Side-chain preferences of a nanobody modelled against an anti-sigma factor antagonist

The target is an anti-sigma factor antagonist, with the sequence: MHIRGDHAELTVGGSLDVRSAADARTVLHSALDEGAGDLVLDLSDLAALDATGLGVIMGAHRQAGRCGRRLVLRNVPPQMQRLLVATRLHRILAIEGGIRATPL

The starting binder is a nanobody, with the sequence: QVQLVESGGGMVQPGGSLRLSCAASGFTFHYSMMSWVRRAPGKGPEWVSTIDYDGKEISYADSVKGRFTISRDNAKNTLYLQMNSLKPEDTALYYCAKVFQYSGRDEHSHWGQGTQVTVSS

Folding the sequences together gives this model.
Amino acid sequence: MHIRGDHAELTVGGSLDVRSAADARTVLHSALDEGAGDLVLDLSDLAALDATGLGVIMGAHRQAGRCGRRLVLRNVPPQMQRLLVATRLHRILAIEGGIRATPL
Amino acid sequence: QVQLVESGGGMVQPGGSLRLSCAASGFTFHYSMMSWVRRAPGKGPEWVSTIDYDGKEISYADSVKGRFTISRDNAKNTLYLQMNSLKPEDTALYYCAKVFQYSGRDEHSHWGQGTQVTVSS
Repeated sequence: MHIRGDHAELTVGGSLDVRSAADARTVLHSALDEGAGDLVLDLSDLAALDATGLGVIMGAHRQAGRCGRRLVLRNVPPQMQRLLVATRLHRILAIEGGIRATPL
Repeated sequence: QVQLVESGGGMVQPGGSLRLSCAASGFTFHYSMMSWVRRAPGKGPEWVSTIDYDGKEISYADSVKGRFTISRDNAKNTLYLQMNSLKPEDTALYYCAKVFQYSGRDEHSHWGQGTQVTVSS
């Protein structure tokens, strides 16, 4: 798992899962504390996402709200879109490019 | 970064047809839902049609159902709108738009400059 960028836009690649969750949480927390406006997560390079990784994303979503910011997901791969629909998190998260409401 | 460029507009008689194209760049086109939105003179934006990332789910405004067909070519990063049986009320500036969902609502985050469609005798 790798995360690159700044307090406004981060690109997340590799696997966001139980093994990478702690590091991802730390990076997202720092970015949200140090910036203003939307924080964009670009997921174009994301290969894997599990329930723990979704928990990291939801934690960042809640922290953004507490900071008066918004977490925005960009370039969400189809397999991640399906997971967000199956867990109904697509109804909560801000998603650039949208998501099909019905699982495929 | 995100660029959407519409083309194919023009002047046409009622009952005529036009095909609009939208060239997309600066994002992963085949991960994104896309829409056509139009703005008639003196009116606000009106949603026309939305297509999902792979083209399998499509929706239309009631005013255009059966006359308009949205499609996409993901290999060419291009969105299309085939408009048939055009009416004067279809006269508008037509925009290609990238879908954005927040709190379960569909909105649009990026727009092109639009292409003008004029339907008149």

Residues are numbered sequentially along each chain, without an antibody numbering scheme. The site centres on a target loop running from L93 to R100, whose backbone hydrogen bonds with the nanobody's CDR1 and CDR3. CDR1 also covers target N75 to P78, CDR2 gathers around target R100, and CDR3 reaches the target strand bearing R70 and V72. However plausible, the structures and binding effects described here are computed predictions, not measurements.

Each round makes a mutation in the parent, the best nanobody so far. The first tests Q101S in CDR3. The glutamine shares a backbone hydrogen bond with target I95, rests against G98 and I99, and hydrogen bonds to the I99 backbone. The model predicts impaired binding, and the parent stays. The variant has no reliable pose, so it is only an inference that this parent depends on packing by the longer side chain.

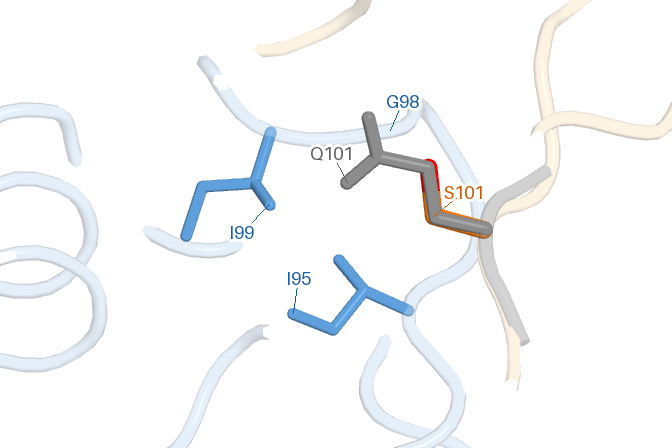
The Q101S mutation, with the old side chain in gray, the new one in orange, and target I95, G98 and I99 in blue. In every panel, a dashed line is a polar contact in that particular model; the text follows the consensus of the predictions, so the two can differ.

Round two, Q101M, replaces the same glutamine beside target I95, G98 and I99. Per the model, it probably impairs recognition severely, and it is not kept. No dependable structure emerges. Methionine has a similar length but lacks the amide, which suggests that a nonpolar chain suits this stretch of target backbone poorly.

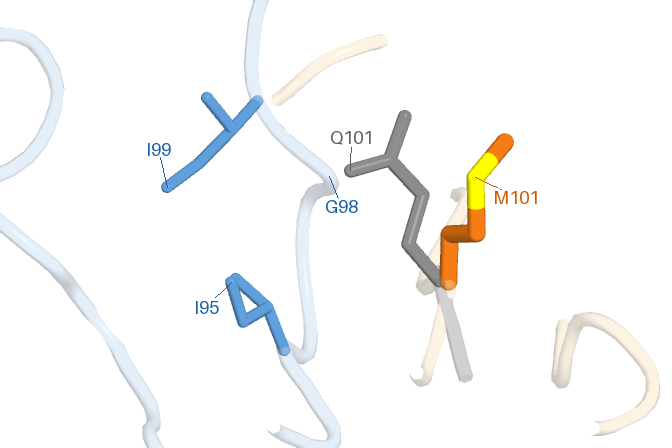
Q101M laid onto the parent's pose, beside target I95, G98 and I99.

Round three makes D52K in CDR2, where the aspartate lies against target R100 and forms a salt bridge with it. Predicted affinity worsens sharply. The variant cannot be placed with confidence, but charge reversal is the likely cause, since lysine would repel the arginine that aspartate attracts.

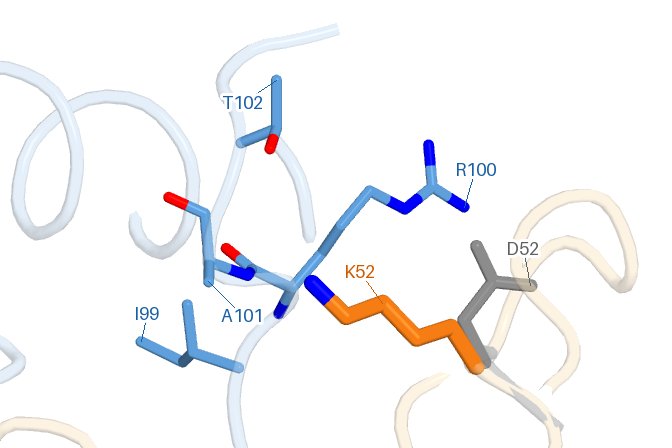
D52K laid onto the parent's pose, near target I99, R100, A101 and T102.

In round four, Y31N replaces a CDR1 tyrosine that covers target N75, V76, P77 and P78 and hydrogen bonds through its backbone to Q81. The computed verdict is strongly detrimental, and the binding mode becomes uncertain. Aromatic rings stack well against proline, and a small amide probably cannot supply that broad surface.

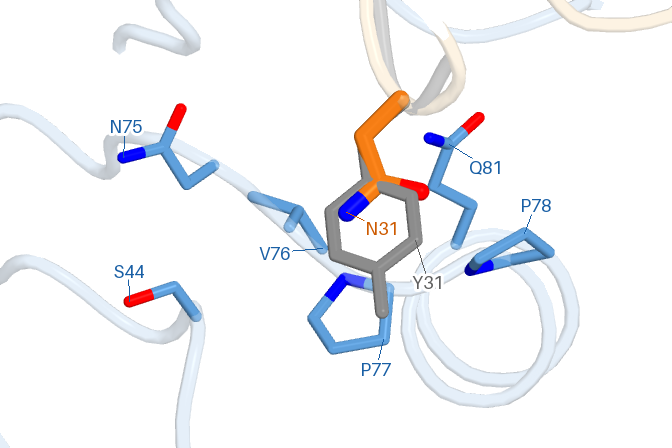
Y31N laid onto the parent's pose, with target N75 to P78 and Q81.

Round five tests S103L, at a CDR3 serine that only grazes target R91, I92 and L93. With this mutation, the starting design is expected to be outperformed as a binder, and the variant becomes the parent. Leucine itself only brushes target R91 and I92. A nonpolar side chain may suit the neighbouring isoleucine or steady CDR3, but the contacts do not explain the gain.

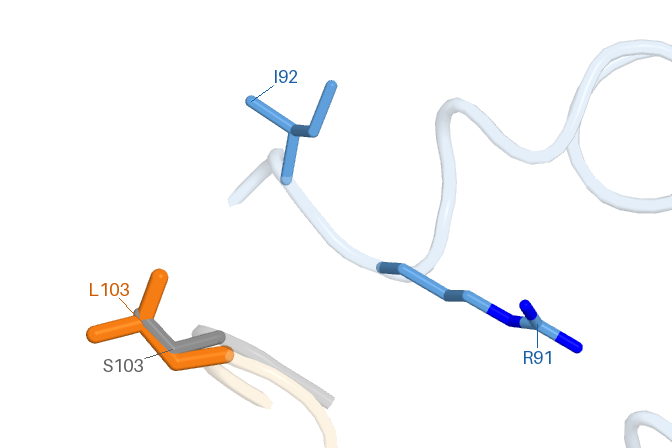
S103L beside target R91 and I92.

Round six introduces M33W in CDR1. The methionine pairs its backbone with target G97 and lies along G98, I99 and R100. The model predicts greatly impaired binding, so methionine stays. There is no trustworthy pose to inspect, though this particular parent may have trouble accommodating the rigid ring.

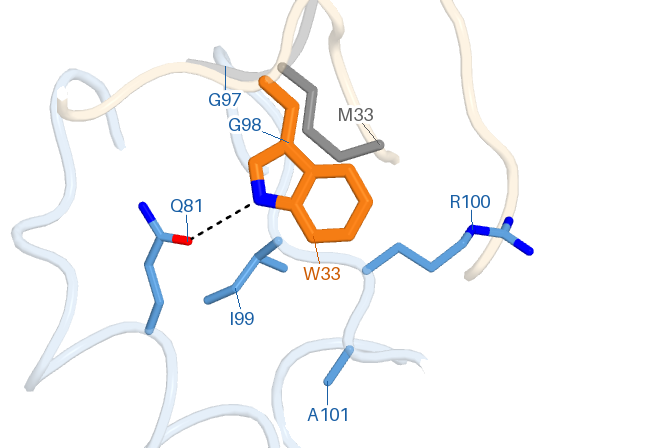
M33W with target Q81 and G97 to A101.

Round seven, V99L, enlarges a CDR3 valine that touches target G97 and shares a backbone hydrogen bond with it. Per the model, recognition is probably left intact, and the parent is retained. Leucine makes the same contacts, presumably because a backbone interaction is indifferent to one extra side-chain carbon.

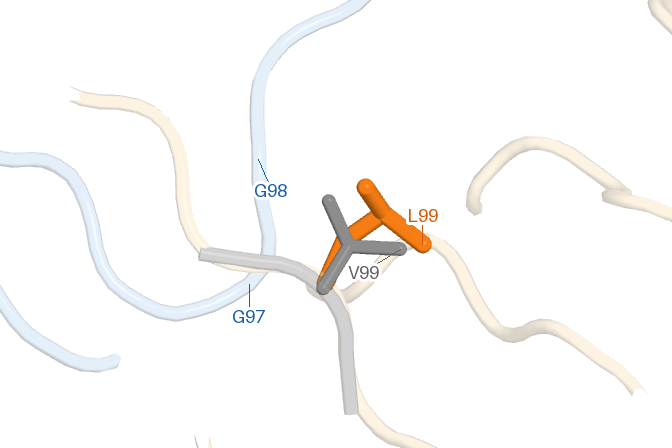
V99L next to target G97 and G98.

Round eight applies Q101S to the parent carrying L103. The glutamine again hydrogen bonds with the backbone of target I95 and I99 and rests against G98 and I99. Predicted affinity improves, and the mutation is carried forward. Serine keeps the hydrogen bonds and the G98 contact, giving up the packing against I99. Elsewhere, binder D52 gains contact with target R100, while binder V99 stops packing against target G97. A small hydroxyl side chain seems sufficient here. Only L103 distinguishes this parent from that of round one, so the value of serine depends on position 103, perhaps through the shape of CDR3.

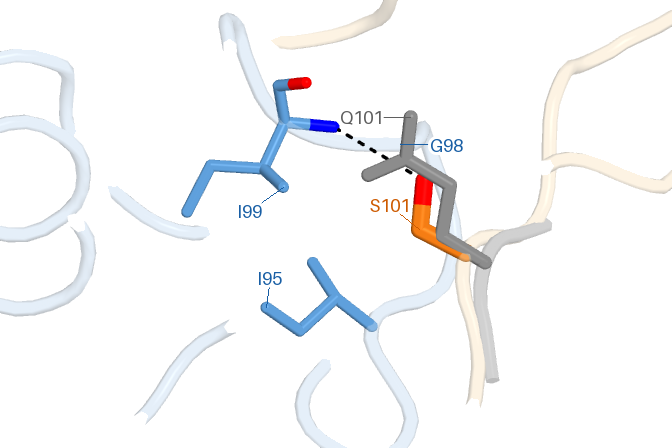
Q101S with target I95, G98 and I99.

Round nine makes F100M, at a CDR3 phenylalanine that spans target R70, V72, A94, I95 and E96. The computed verdict is strongly detrimental. Methionine still reaches V72, A94 and E96, but not R70 or I95. Binder S101 loses its hydrogen bond to target I99, binder Y102 leaves target L93, and binder K98 comes near the like charge of target R74. The ring apparently both fills this patch and holds its neighbours in place.

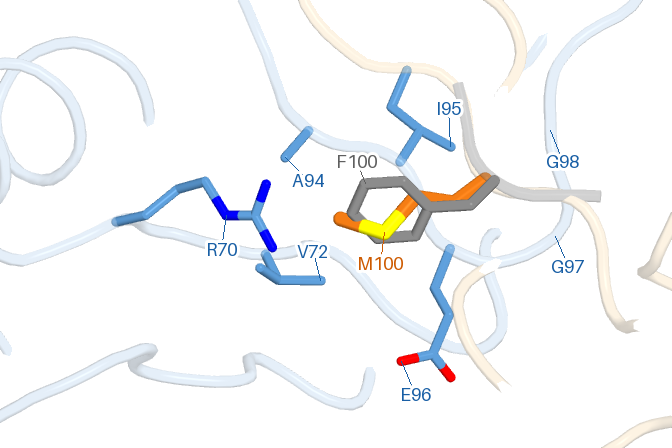
F100M among target R70, V72 and A94 to G98.

In round ten, E107S changes a CDR3 glutamate that has no persistent contact with the target. The variant is expected to outperform the parent as a binder, and it takes the parent's place. Serine has no lasting contact either, so the interface offers no direct explanation. Removing the charge might alter loop conformation or longer-range electrostatics.

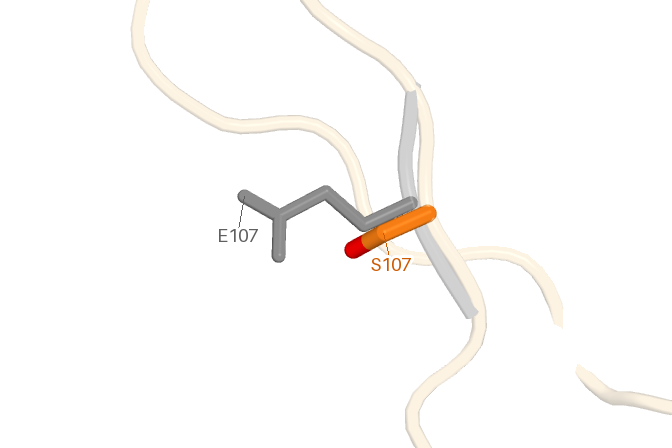
E107S, with no target residue close enough to be drawn.

Round eleven tests F100N on a parent that now carries S101, L103 and S107. The phenylalanine still bridges target R70 and V72 to A94, I95 and E96. The model predicts greatly impaired binding and yields no convincing pose. A short polar amide is probably a poor partner for the hydrocarbon surface of this patch.

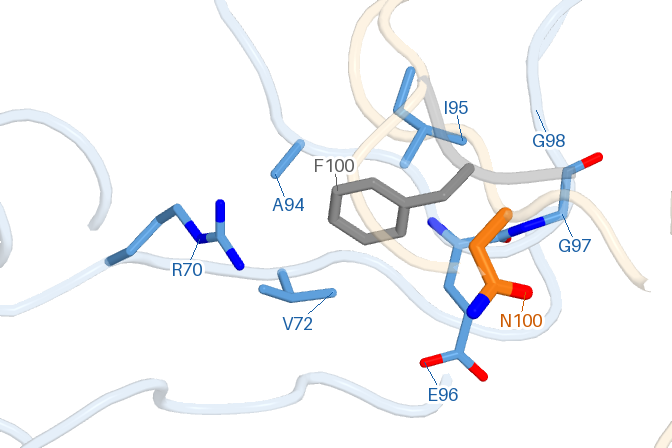
F100N laid onto the parent's pose, among target R70, V72 and A94 to G98.

Round twelve, S32R, replaces a CDR1 serine in marginal contact with target G97. Per the model, it probably impairs recognition severely. The arrangement of the complex is unresolved, but a long, charged side chain may crowd the place where the two backbones approach each other.

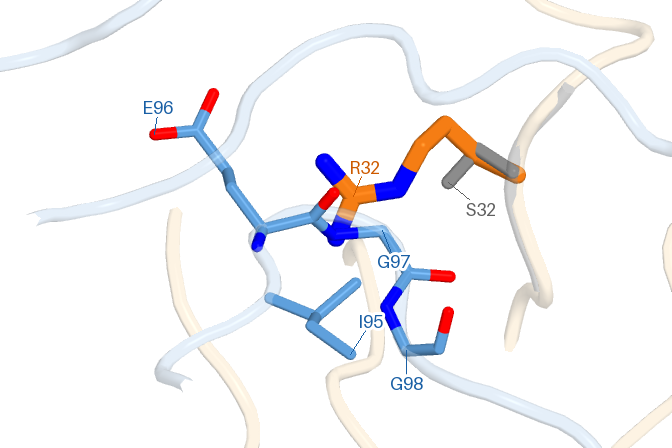
S32R laid onto the parent's pose, near target I95 to G98.

Round thirteen makes S101P. The serine shares a backbone hydrogen bond with target I95, touches G98 and hydrogen bonds to the I99 backbone. Predicted affinity worsens sharply, with no reliable structure for the variant. Proline has neither a backbone NH nor a hydroxyl, and it restricts the chain, so it would be likely to disrupt this pairing.

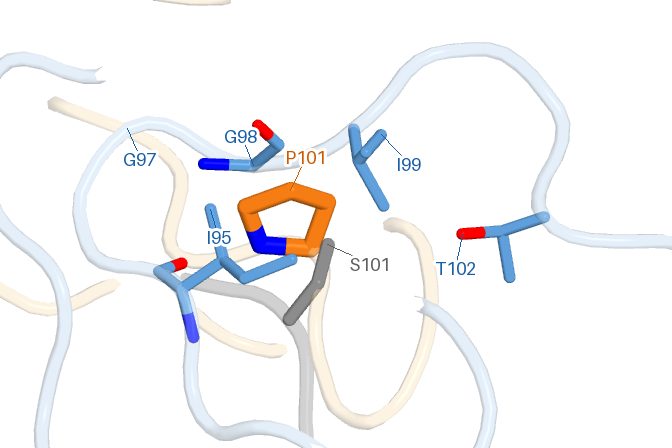
S101P laid onto the parent's pose, with target I95, G97, G98 and I99.

Round fourteen returns to M33W, with the methionine still bonded to the backbone of target G97 and lying along G98 to R100. The computed verdict is inconsequential, and the parent stays. Tryptophan preserves those contacts, adds packing against G97 and hydrogen bonds to target Q81, while binder E57 loses its packing against target R100. These changes may cancel. Since round six the parent has acquired both Q101S and E107S, so the new tolerance cannot be assigned to either alone.

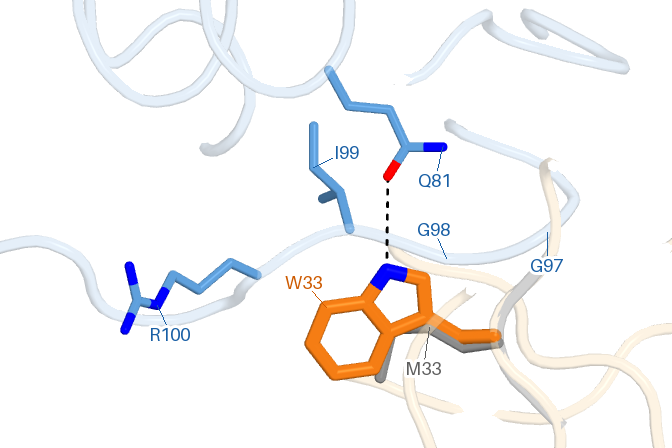
M33W with target Q81 and G97 to R100.

Round fifteen, F100L, puts a branched aliphatic side chain in place of the ring that contacts target R70, V72 and A94 to E96. The parent is expected to remain the better binder by a wide margin. Leucine retains only I95 and E96. Taken with methionine and asparagine, this suggests that hydrophobicity alone is insufficient and that the reach and flat face of phenylalanine matter.

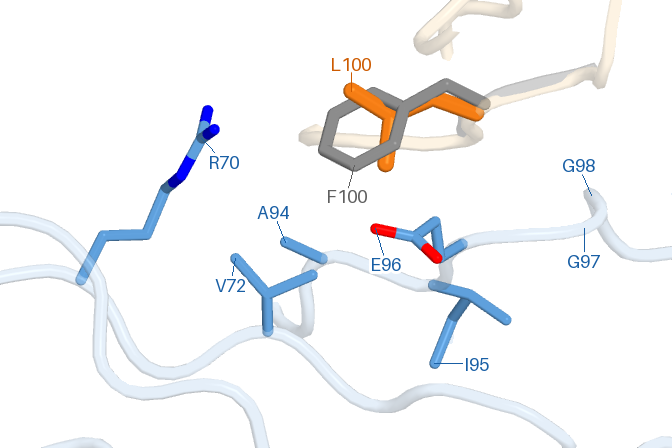
F100L among target R70, V72 and A94 to G98.

Round sixteen tests H110Y at the end of CDR3, where histidine makes glancing contact with target E96. The model predicts greatly impaired binding. Tyrosine just reaches target R74 as well as E96, a difference too slight to explain the loss. The larger ring may disturb the base of the loop.

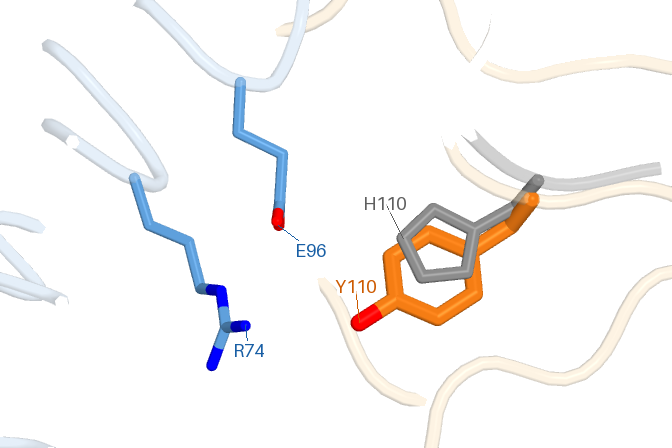
H110Y near target R74 and E96.

In round seventeen, S101G removes the side chain of the serine that engages target I95, G98 and I99. Per the model, recognition is probably severely impaired. Glycine makes backbone hydrogen bonds with I95 and I99 but no longer rests against G98. Binder Y102 also shifts from target R70, L93 and A94 to H90 and R91. Added flexibility probably lets CDR3 settle into a less favorable arrangement.

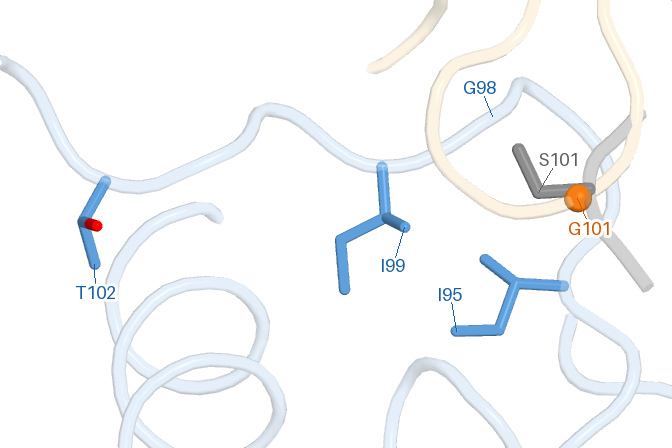
S101G with target I95, G98, I99 and T102.

Round eighteen makes S101E, again at the serine held against the backbone of target I95, G98 and I99. Predicted affinity worsens greatly, and the pose is uncertain. The glutamate side chain cannot donate a hydrogen bond as serine and glutamine can, and burying its charge near backbone carbonyls is likely to be costly.

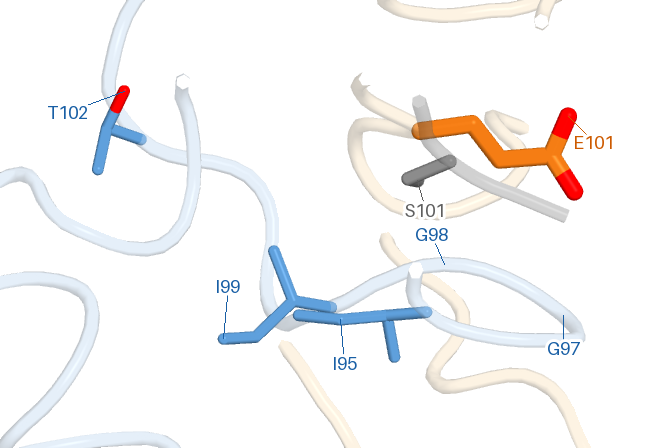
S101E laid onto the parent's pose, with target I95, G97, G98 and I99.

Round nineteen, S109N, alters a CDR3 serine that lightly touches target E96. The computed verdict is detrimental, and the parent stands. Asparagine forms a hydrogen bond to E96, but binder E57 loses its salt bridge with target R100. The new bond may not repay that loss, although the link between the two sites is unclear.

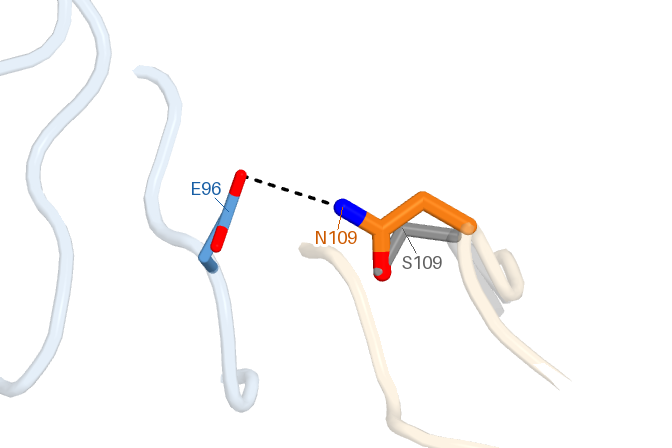
S109N beside target E96.

The best design overall is the variant from round ten, which carries Q101S, S103L and E107S. Its interface is modelled with confidence, and its predicted binding ranks far above that of the starting design.

Its sequence is: QVQLVESGGGMVQPGGSLRLSCAASGFTFHYSMMSWVRRAPGKGPEWVSTIDYDGKEISYADSVKGRFTISRDNAKNTLYLQMNSLKPEDTALYYCAKVFSYLGRDSHSHWGQGTQVTVSS

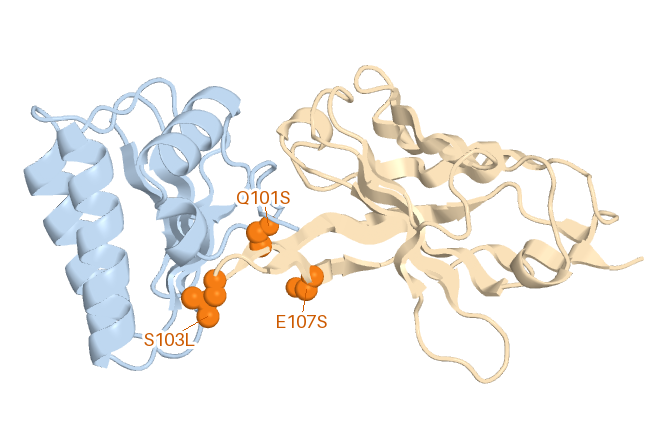
The whole final complex, with the target in pale blue, the binder in pale orange, and the side chains that differ from the start as orange spheres.

Against this target, the predictions favor a binder that pairs with the backbone of the loop from I95 to I99, using binder positions 33, 99 and 101. Position 101 does best with a small, neutral hydrogen-bonding side chain, although serine surpasses glutamine only with leucine at 103. Position 99 accepts valine or leucine, and methionine is the safer choice at 33, where tolerance of tryptophan depends on the rest of the sequence.

Around that pairing, the predictions favor aromatic rings, with binder Y31 over target N75 to P78 and binder F100 across target R70, V72 and A94 to E96. The modelled charges are also complementary: binder D52 and E57 lie at target R100, and binder K98 meets target E96, though of these only D52 is tested by mutation. Away from the close contacts, leucine at binder position 103 and serine at 107 are preferred, for reasons the structures leave open. The binder changes to avoid are the loss of either ring, a positive charge at 52, proline, glycine, methionine or glutamate at 101, and the larger side chains tried at 32, 109 and 110.